User: The target is the bacterial enamine deaminase RidA: MKMKVAFCNGVGIDVSQIQRLVWISGQIAFDEKENFIGKGDIRTQTNQVLKNIKGVLEQLGGTMDNIVQVTVFVKEMGGLKDIHDVRLKYFKEPYPTSTLVEVKGFVHPDALIEINAMAAL

The starting design is an 89-residue minibinder: HPKTKAEEAAEAELRKRAAALQAYLDSRKLSDEEIEAEVTPLLKKAVELGVEDQRIRPILAKVFEDSPNQSLVVKIAKKYLLERRRAAQ

The predicted pose of the binder on its target:
């Protein structure tokens, strides 16, 4: 089965084209009002997490196109299709590098996903 | 580091102009070149207003946050500011 995925094996960037390197702390599905969004719903949580990453980038002068690497932590592997469907809404080619791993849990008990990222602006 | 009132006013004026440009660009179907031609005068104005270079991209990224043109506008701004920085050296 072919599943469309939003990542590539490697990203190289000429240092002369970088003004700023940005590390984005792991995001979970809190909205801007500090409400947890999407309890029990991996698709909604993934959307909120990526929206949060986009907002951090915008505050720093970037966009999602600047992301070179993400690490995706999931509570369970059962939601991969939903995660990838949402990721395709936020990323376009060239895709960031990606690692996705299952973990035992997060700081917030309802979190199903946490994503950190690195960007080159 | 608190901004002065002059810095706040310059940034507010840039946001106003950028919002007008965002509405214009999003209402039309322009090529990348045509968009760059519209964005470049805004960037020159931002510099003339005294907006710090490091503030211009975040302001544009935020104003254009829901625009299909966000990525291109921010890329144009990056290119402009890089060329400006290199010319000043």
């Amino acid at each position: 089965m072919k599943m469309k995925v939003a990542f590539c094996n490697g990203v190289g960037i000429d240092v002369s084209q970088i003004q700023r390197l940005v590390w984005i702390s792991g995001q979970i599905a809190f909205d801007e009002k500090e409400n947890f969004i999407g309890k029990g719903d991996i698709r909604t949580q993934t959307n909120q997490v990526l929206k949060n990453i986009k907002g951090v980038l915008e505050q720093l002068g970037g966009t999602m196109d600047n992301i070179v690497q993400v690490t995706v932590f999931v509570k369970e592997m059962g939601g991969l299709k939903d995660i990838h469907d949402v990721r395709l809404k936020y990323f376009k080619e060239p895709y960031p590098t990606s690692t996705l791993v299952e973990v035992k849990g997060f700081v917030h008990p309802d979190a199903l996903i946490e994503i950190n990222a690195m960007a080159a602006l | 580091h608190p901004k002065t009132k002059a810095e706040e006013a310059a940034e507010a004026e840039l946001r106003k102009r950028a919002a007008a440009l965002q509405a214009y660009l999003d209402s039309r179907k322009l090529s990348d070149e045509e968009i760059e031609a519209e964005v470049t005068p805004l960037l020159k104005k931002a510099v003339e207003l005294g907006v710090e270079d490091q503030r211009i991209r975040p302001i544009l990224a935020k104003v254009f946050e829901d625009s299909p043109n966000q990525s291109l506008v921010v890329k144009i701004a990056k290119k402009y500011l890089l060329e400006r920085r290199r010319a000043a050296q």

How does it sit on the target?

Model: All structures and binding outcomes here are computed, with no measurements behind them. The binder docks through helices 3 and 4 and their connecting loop. On helix 3, Arg57 hydrogen-bonds to target Gln19 and the Gly61 backbone, Pro58 rests against target Gln59 and Gly61, and Ala61 meets target Glu58. Loop residue Glu65 makes a backbone hydrogen bond to target Lys54 and lies near target Glu58.

Along helix 4, Gln70 hydrogen-bonds to target Glu58 and Ser71 to target Asp65, while Gln70 and Val74 cover target Thr63. Binder Lys78 and Arg86 bond to the target backbone at Gln17 and Ser16, respectively.

User: Call the best design so far the reference. Does Ala61Gln make a stronger binder, a weaker one, or no change?

Model: A weaker binder, by prediction. The alanine fits against target Glu58, whereas the variant has no reliable docking position. A longer polar side chain may be hard to accommodate there.

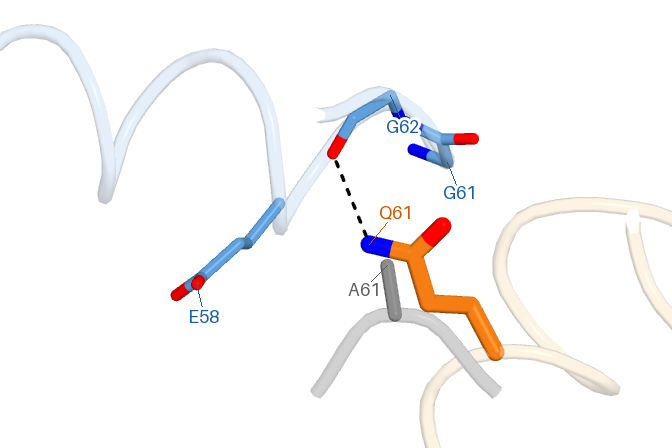
Ala61Gln beside target Glu58, Gly61 and Gly62, with the old side chain gray, the new one orange and target residues blue. Each close-up shows one of several predicted models, with close polar atoms joined by dashes; the description keeps to bonds found in a majority of the models.

User: How should Arg57Ile + Gln70Leu rank against the reference?

Model: Below it in predicted binding, with no dependable pose. Neither new side chain can form the original hydrogen bonds to target Gln19, Gly61 and Glu58. That may be the cost, though the trial doesn't separate the substitutions.

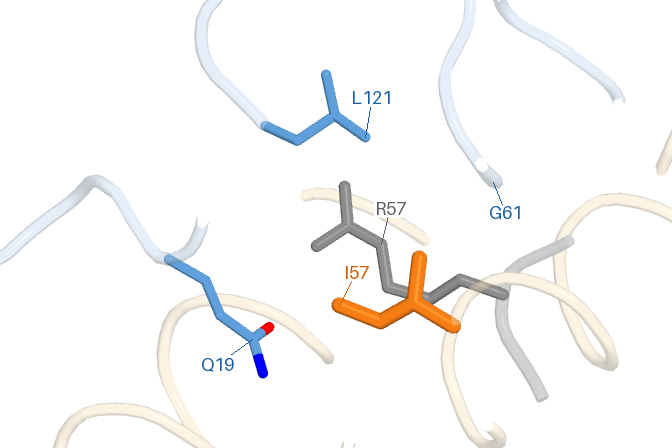
Arg57Ile with target Gln19, Gly61 and Leu121.

User: How does Ala61Arg + Leu82Thr affect the binder?

Model: It is expected to underperform the reference. A long, charged residue replaces the alanine against target Glu58, and threonine replaces a leucine that grazes target Gln19. The variant's placement is uncertain, so a salt bridge to Glu58 can't be assumed.

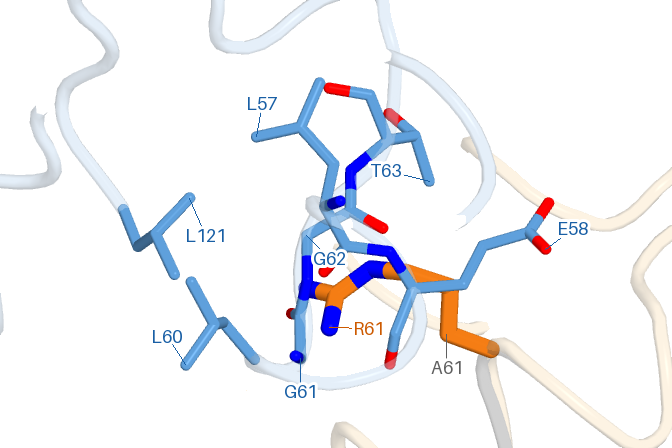
Ala61Arg laid onto the earlier pose, near target Glu58, Gly61 and Thr63.

User: Stronger or weaker for Gln70Arg + Leu82Glu?

Model: Weaker, as modelled, and without a settled binding mode. Replacing the glutamine that bonds to target Glu58 could be responsible, as could introducing a charge beside target Gln19.

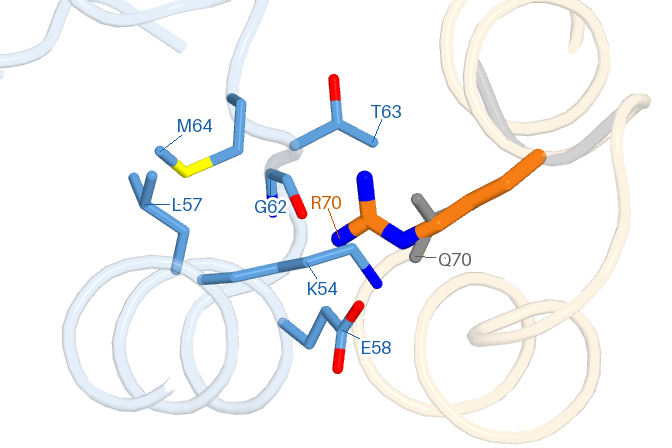
Gln70Arg laid onto the earlier pose, near target Lys54, Glu58 and Thr63.

User: What happens to predicted affinity with Ala61Leu?

Model: It holds about steady, so the reference keeps alanine. Leucine touches target Gly61 as well as Glu58, and helix 4 gains contacts around target Gln17 to Gln19. However, binder Arg57 lets go of target Gly61, and binder Glu65 loses its bond to target Lys54. The gains and losses may cancel.

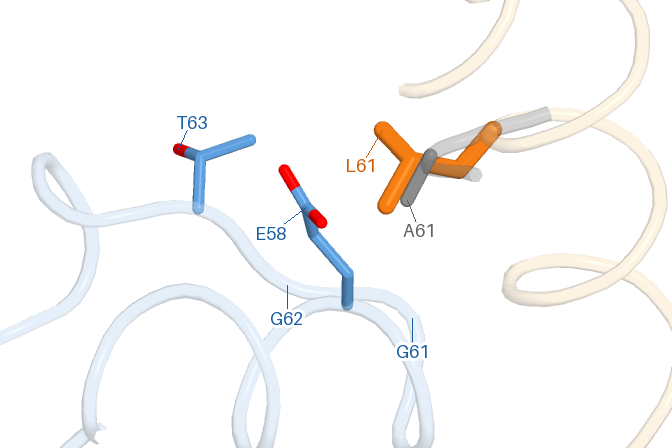
Ala61Leu with target Glu58, Gly61, Gly62 and Thr63.

User: Where does Ala61Glu belong: stronger, weaker or unchanged?

Model: Among the predicted weaker binders. No clear pose emerges, but putting an acid where alanine meets target Glu58 plausibly causes repulsion. Since neutral glutamine also fares poorly, charge is probably only part of it.

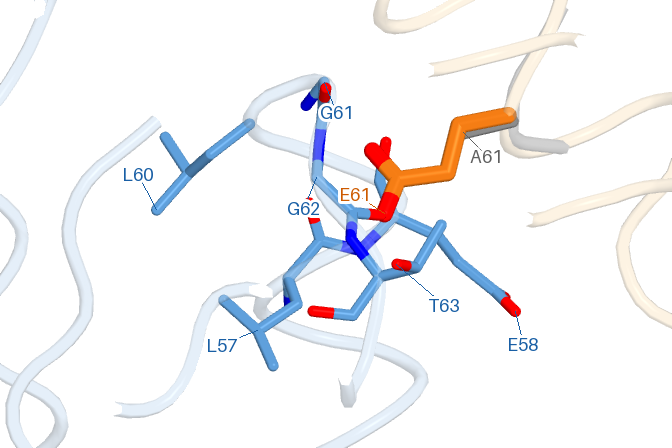
Ala61Glu laid onto the earlier pose, near target Glu58, Gly61 and Gly62.

User: Where does Glu65Arg rank?

Model: Above the reference in predicted binding, and it is carried forward. Arginine keeps the backbone bond to target Lys54 and lies against target Glu58, forming a salt bridge. Turning repulsion into attraction apparently outweighs both the nearby positive charge of Lys54 and the loss of binder Arg86's bond to target Ser16.

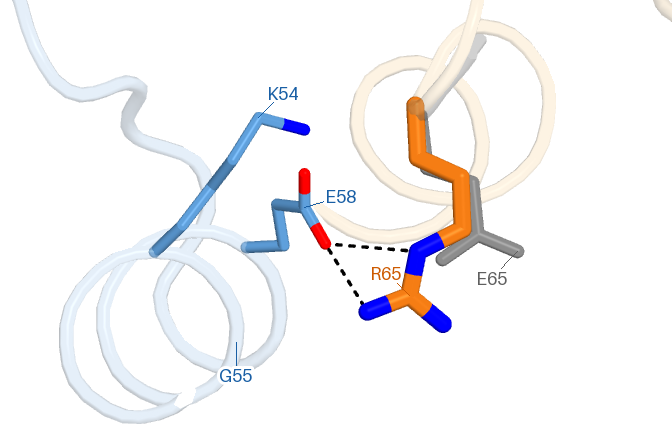
Glu65Arg with target Lys54, Gly55 and Glu58.

User: Evaluate Pro58Val + Lys62Ile + Leu82Ile.

Model: It is predicted to outperform the reference, so all three stay. Val58 adds target Leu60 to proline's contacts, Ile62 meets target Glu58 where lysine has no lasting contact, and Ile82 remains against target Gln19. Binder Gln54 gains a bond to the target's Leu60 backbone, while binder Arg57 loses its bond to target Gly61. Broader packing and removing a helical proline may both help, but no substitution earns the credit alone.

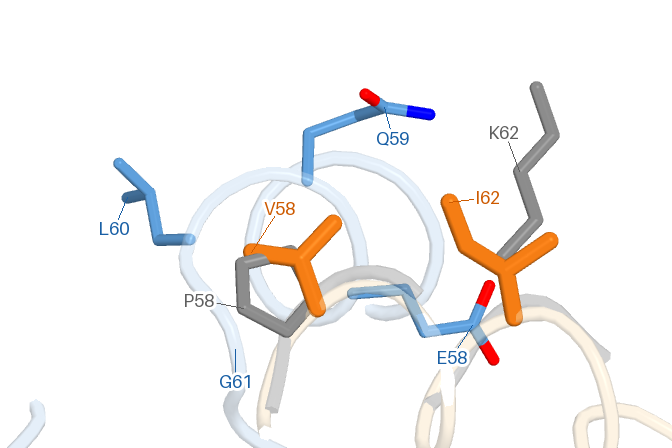
Pro58Val + Lys62Ile with target Glu58, Gln59, Leu60 and Gly61.

User: Which word fits Gln54Ile, stronger or weaker?

Model: Weaker, by prediction. Isoleucine reaches target Arg20 but gives up the hydrogen bond to the Leu60 backbone, and binder Ala61 loses touch with target Gly61. In this reference, the new packing seems too little compensation.

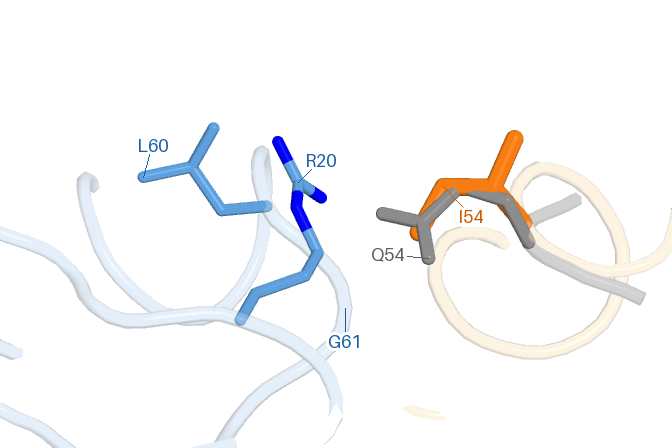
Gln54Ile with target Arg20, Leu60 and Gly61.

User: How does predicted affinity respond to Arg57Ile alone?

Model: It falls. Here the arginine only brushes target Gln19, Gly61 and Leu121. Isoleucine settles against Gly61 and binder Lys78 gains a bond there, but binder Val58 and Ala61 lose packing on that target loop. The harm may come through those neighbours.

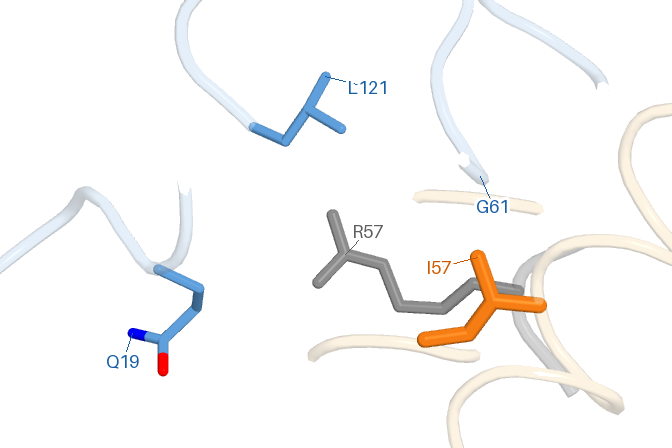
Arg57Ile beside target Gln19, Gly61 and Leu121.

User: Is Val74Met + Arg86Ala stronger, weaker or no different?

Model: Stronger, as computed, and it becomes the reference. Methionine covers target Thr63 as valine does, and alanine gives up only a glancing contact with target Ser16. Elsewhere, binder Asp53 bonds to target Gln19, binder Gln54 leans on target Arg20, and binder Arg57 regains its bond to target Gly61. The pair may seat helix 3 better.

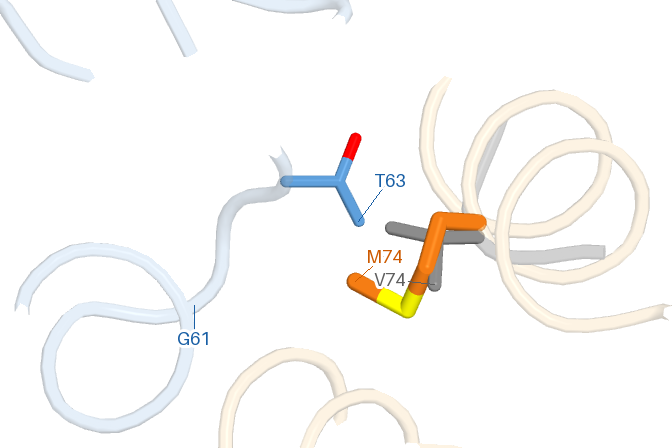
Val74Met with target Gly61 and Thr63.

User: How does Asp53Trp + Leu81Met rank?

Model: Far below the reference in predicted binding. Tryptophan keeps a hydrogen bond to target Gln19 and adds packing, while Met81 has no consistent contact. Meanwhile, binder Lys78 loses target Leu121, and binder Ile82 loses target Gln17 and Gln19. Loosening helix 4 probably costs more than the local gain provides.

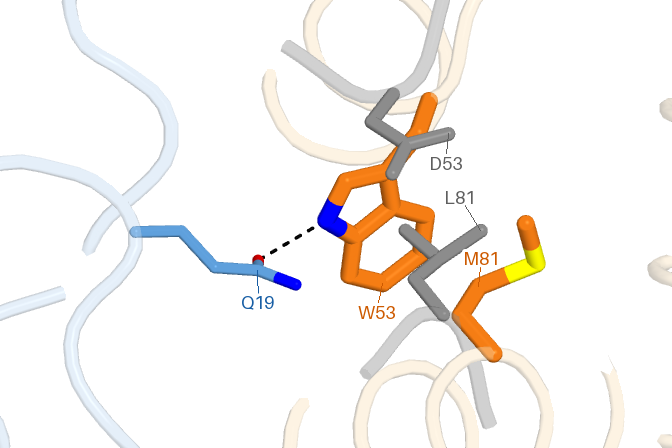
Asp53Trp + Leu81Met with target Gln19.

User: How does Gln54Ile fare on the current reference?

Model: It is expected to outperform this reference and is kept. Gln54 now simply rests on target Arg20, so there is apparently no bond to target Leu60 left to sacrifice. Isoleucine spans target Gln19 and Arg20. Binder Arg85 gains a bond to the target's Ser16 backbone, though binder Asp53 loses its bond to Gln19. The same substitution can reverse its effect when its surroundings change.

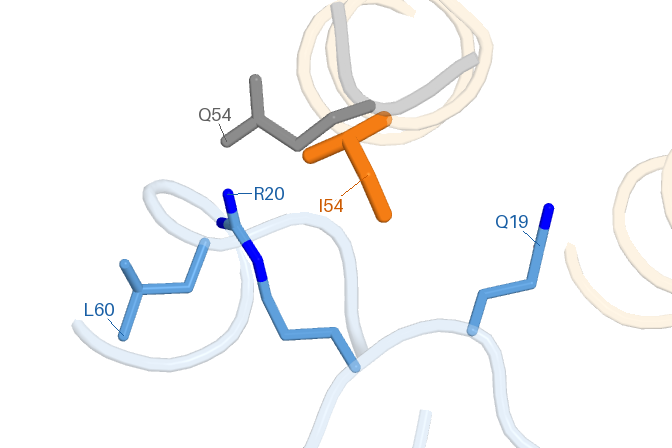
Gln54Ile with target Gln19, Arg20 and Leu60.

User: Is binding stronger or weaker with Val58Tyr?

Model: Much weaker, as modelled. Valine lies across target Gln59, Leu60 and Gly61, whereas tyrosine touches only Gln59. Binder Arg65 also loses its packing against target Glu58. The ring seems too bulky for this close approach.

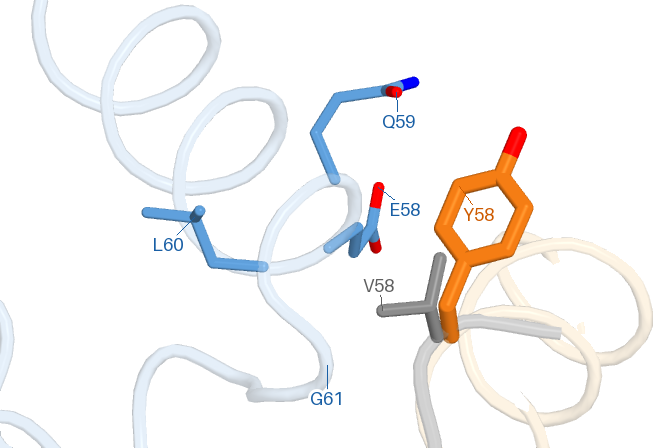
Val58Tyr with target Glu58, Gln59, Leu60 and Gly61.

User: Describe the effect of Arg65Ile + Arg85Thr.

Model: Predicted affinity falls sharply, and the variant can't be placed reliably. Isoleucine cannot form the salt bridge with target Glu58, and threonine is probably too short to reach the target's Ser16 backbone. Either loss could matter.

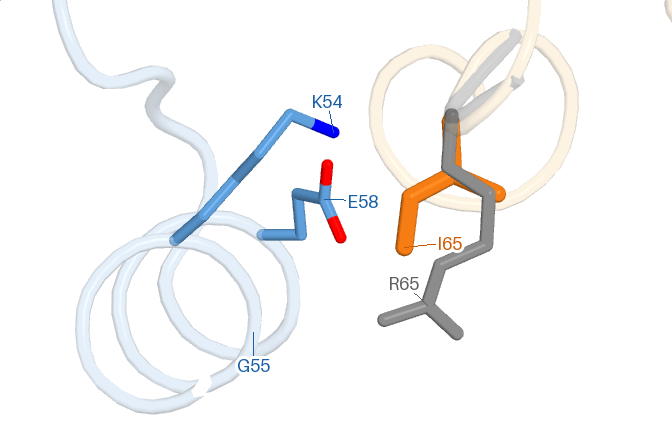
Arg65Ile laid onto the earlier pose, near target Lys54, Gly55 and Glu58.

User: Would you class Ser71Phe as stronger, weaker or unchanged?

Model: Much weaker, by prediction. Serine hydrogen-bonds to target Asp65 and Lys92, while phenylalanine merely lies against target Thr63 and Lys92. Those charged residues seem to need a polar partner more than a greasy cover.

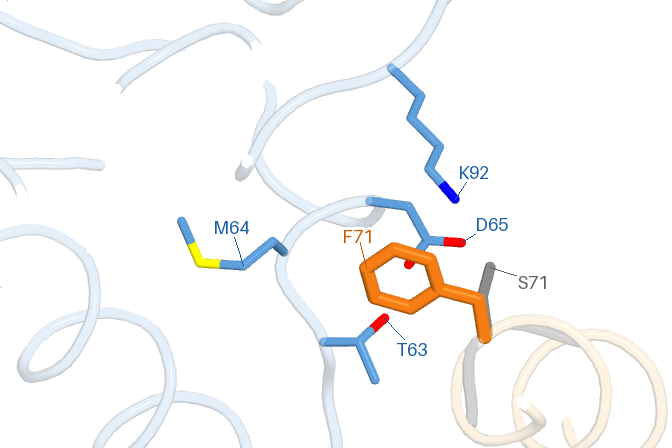
Ser71Phe with target Thr63, Met64, Asp65 and Lys92.

User: Where does Met74Val stand against the reference?

Model: Far below it in computed binding. Both side chains touch target Thr63. Binder Arg85 loses its bond to target Ser16, and binder Gln70 gains one to target Lys54. These contacts don't explain so large a drop, but the lone reversal shows that methionine matters in this design.

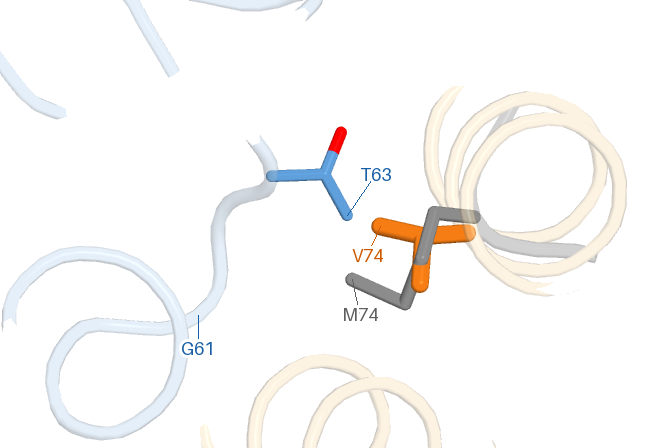
Met74Val with target Gly61 and Thr63.

User: Assess Asp53Ser + Ala61Tyr + Gln70Asp.

Model: It is expected to underperform by a wide margin, with no trustworthy pose. Binder Asp53 only skims target Gln19, but binder Ala61 and Gln70 both engage target Glu58. Crowding by tyrosine and repulsion from the new aspartate are plausible, though inseparable here.

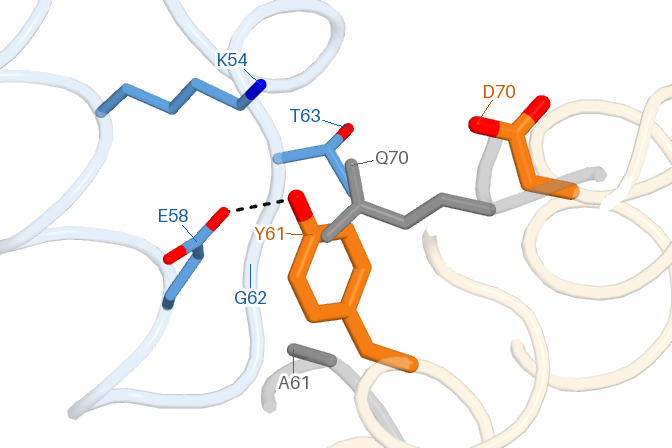
Ala61Tyr + Gln70Asp with target Lys54, Glu58, Gly62 and Thr63.

User: Which design is best overall?

Model: The one carrying Gln54Ile + Pro58Val + Lys62Ile + Glu65Arg + Val74Met + Leu82Ile + Arg86Ala. It is predicted to bind far better than the start, with a confidently modelled interface.

Its sequence is: HPKTKAEEAAEAELRKRAAALQAYLDSRKLSDEEIEAEVTPLLKKAVELGVEDIRIRVILAIVFRDSPNQSLVMKIAKKYLIERRAAAQ

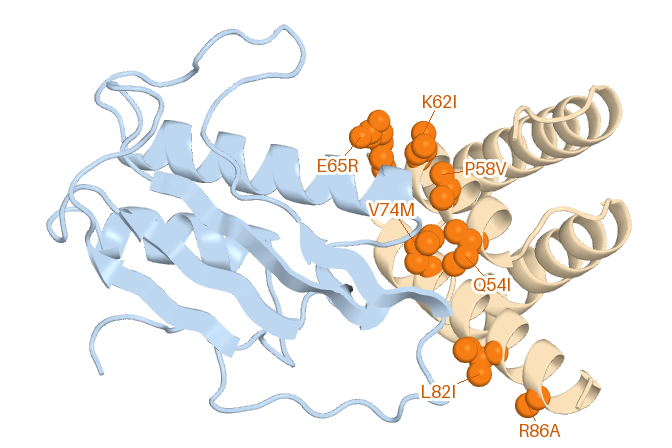
The whole final complex, with the target pale blue, the binder pale orange and side chains that differ from the start as orange spheres.

User: What does this target want from a binder?

Model: The predictions favor aliphatic side chains on helix 3 against the target's Glu58 to Gly61 stretch: alanine or leucine at binder position 61, plus Val58 and Ile62, whose benefit is seen only together with Ile82. They also favor binder Met74 over target Thr63, and binder Ile54 against target Gln19 and Arg20, apparently once that position no longer bonds to the target backbone.

Around this packing, they favor matched polar partners. Binder Arg65 and Gln70 engage target Glu58, and binder Ser71 serves target Asp65 and Lys92. The binder's long Arg57, Lys78 and Arg85 reach the target backbone, though only Arg57 is tested alone.

They disfavor polar or charged residues at binder position 61, an acid at 65, aromatic bulk at 58 or 71, isoleucine at 57, valine at 74, and substitutions that cost helix 4 its packing around target Gln17, Gln19 and Leu121.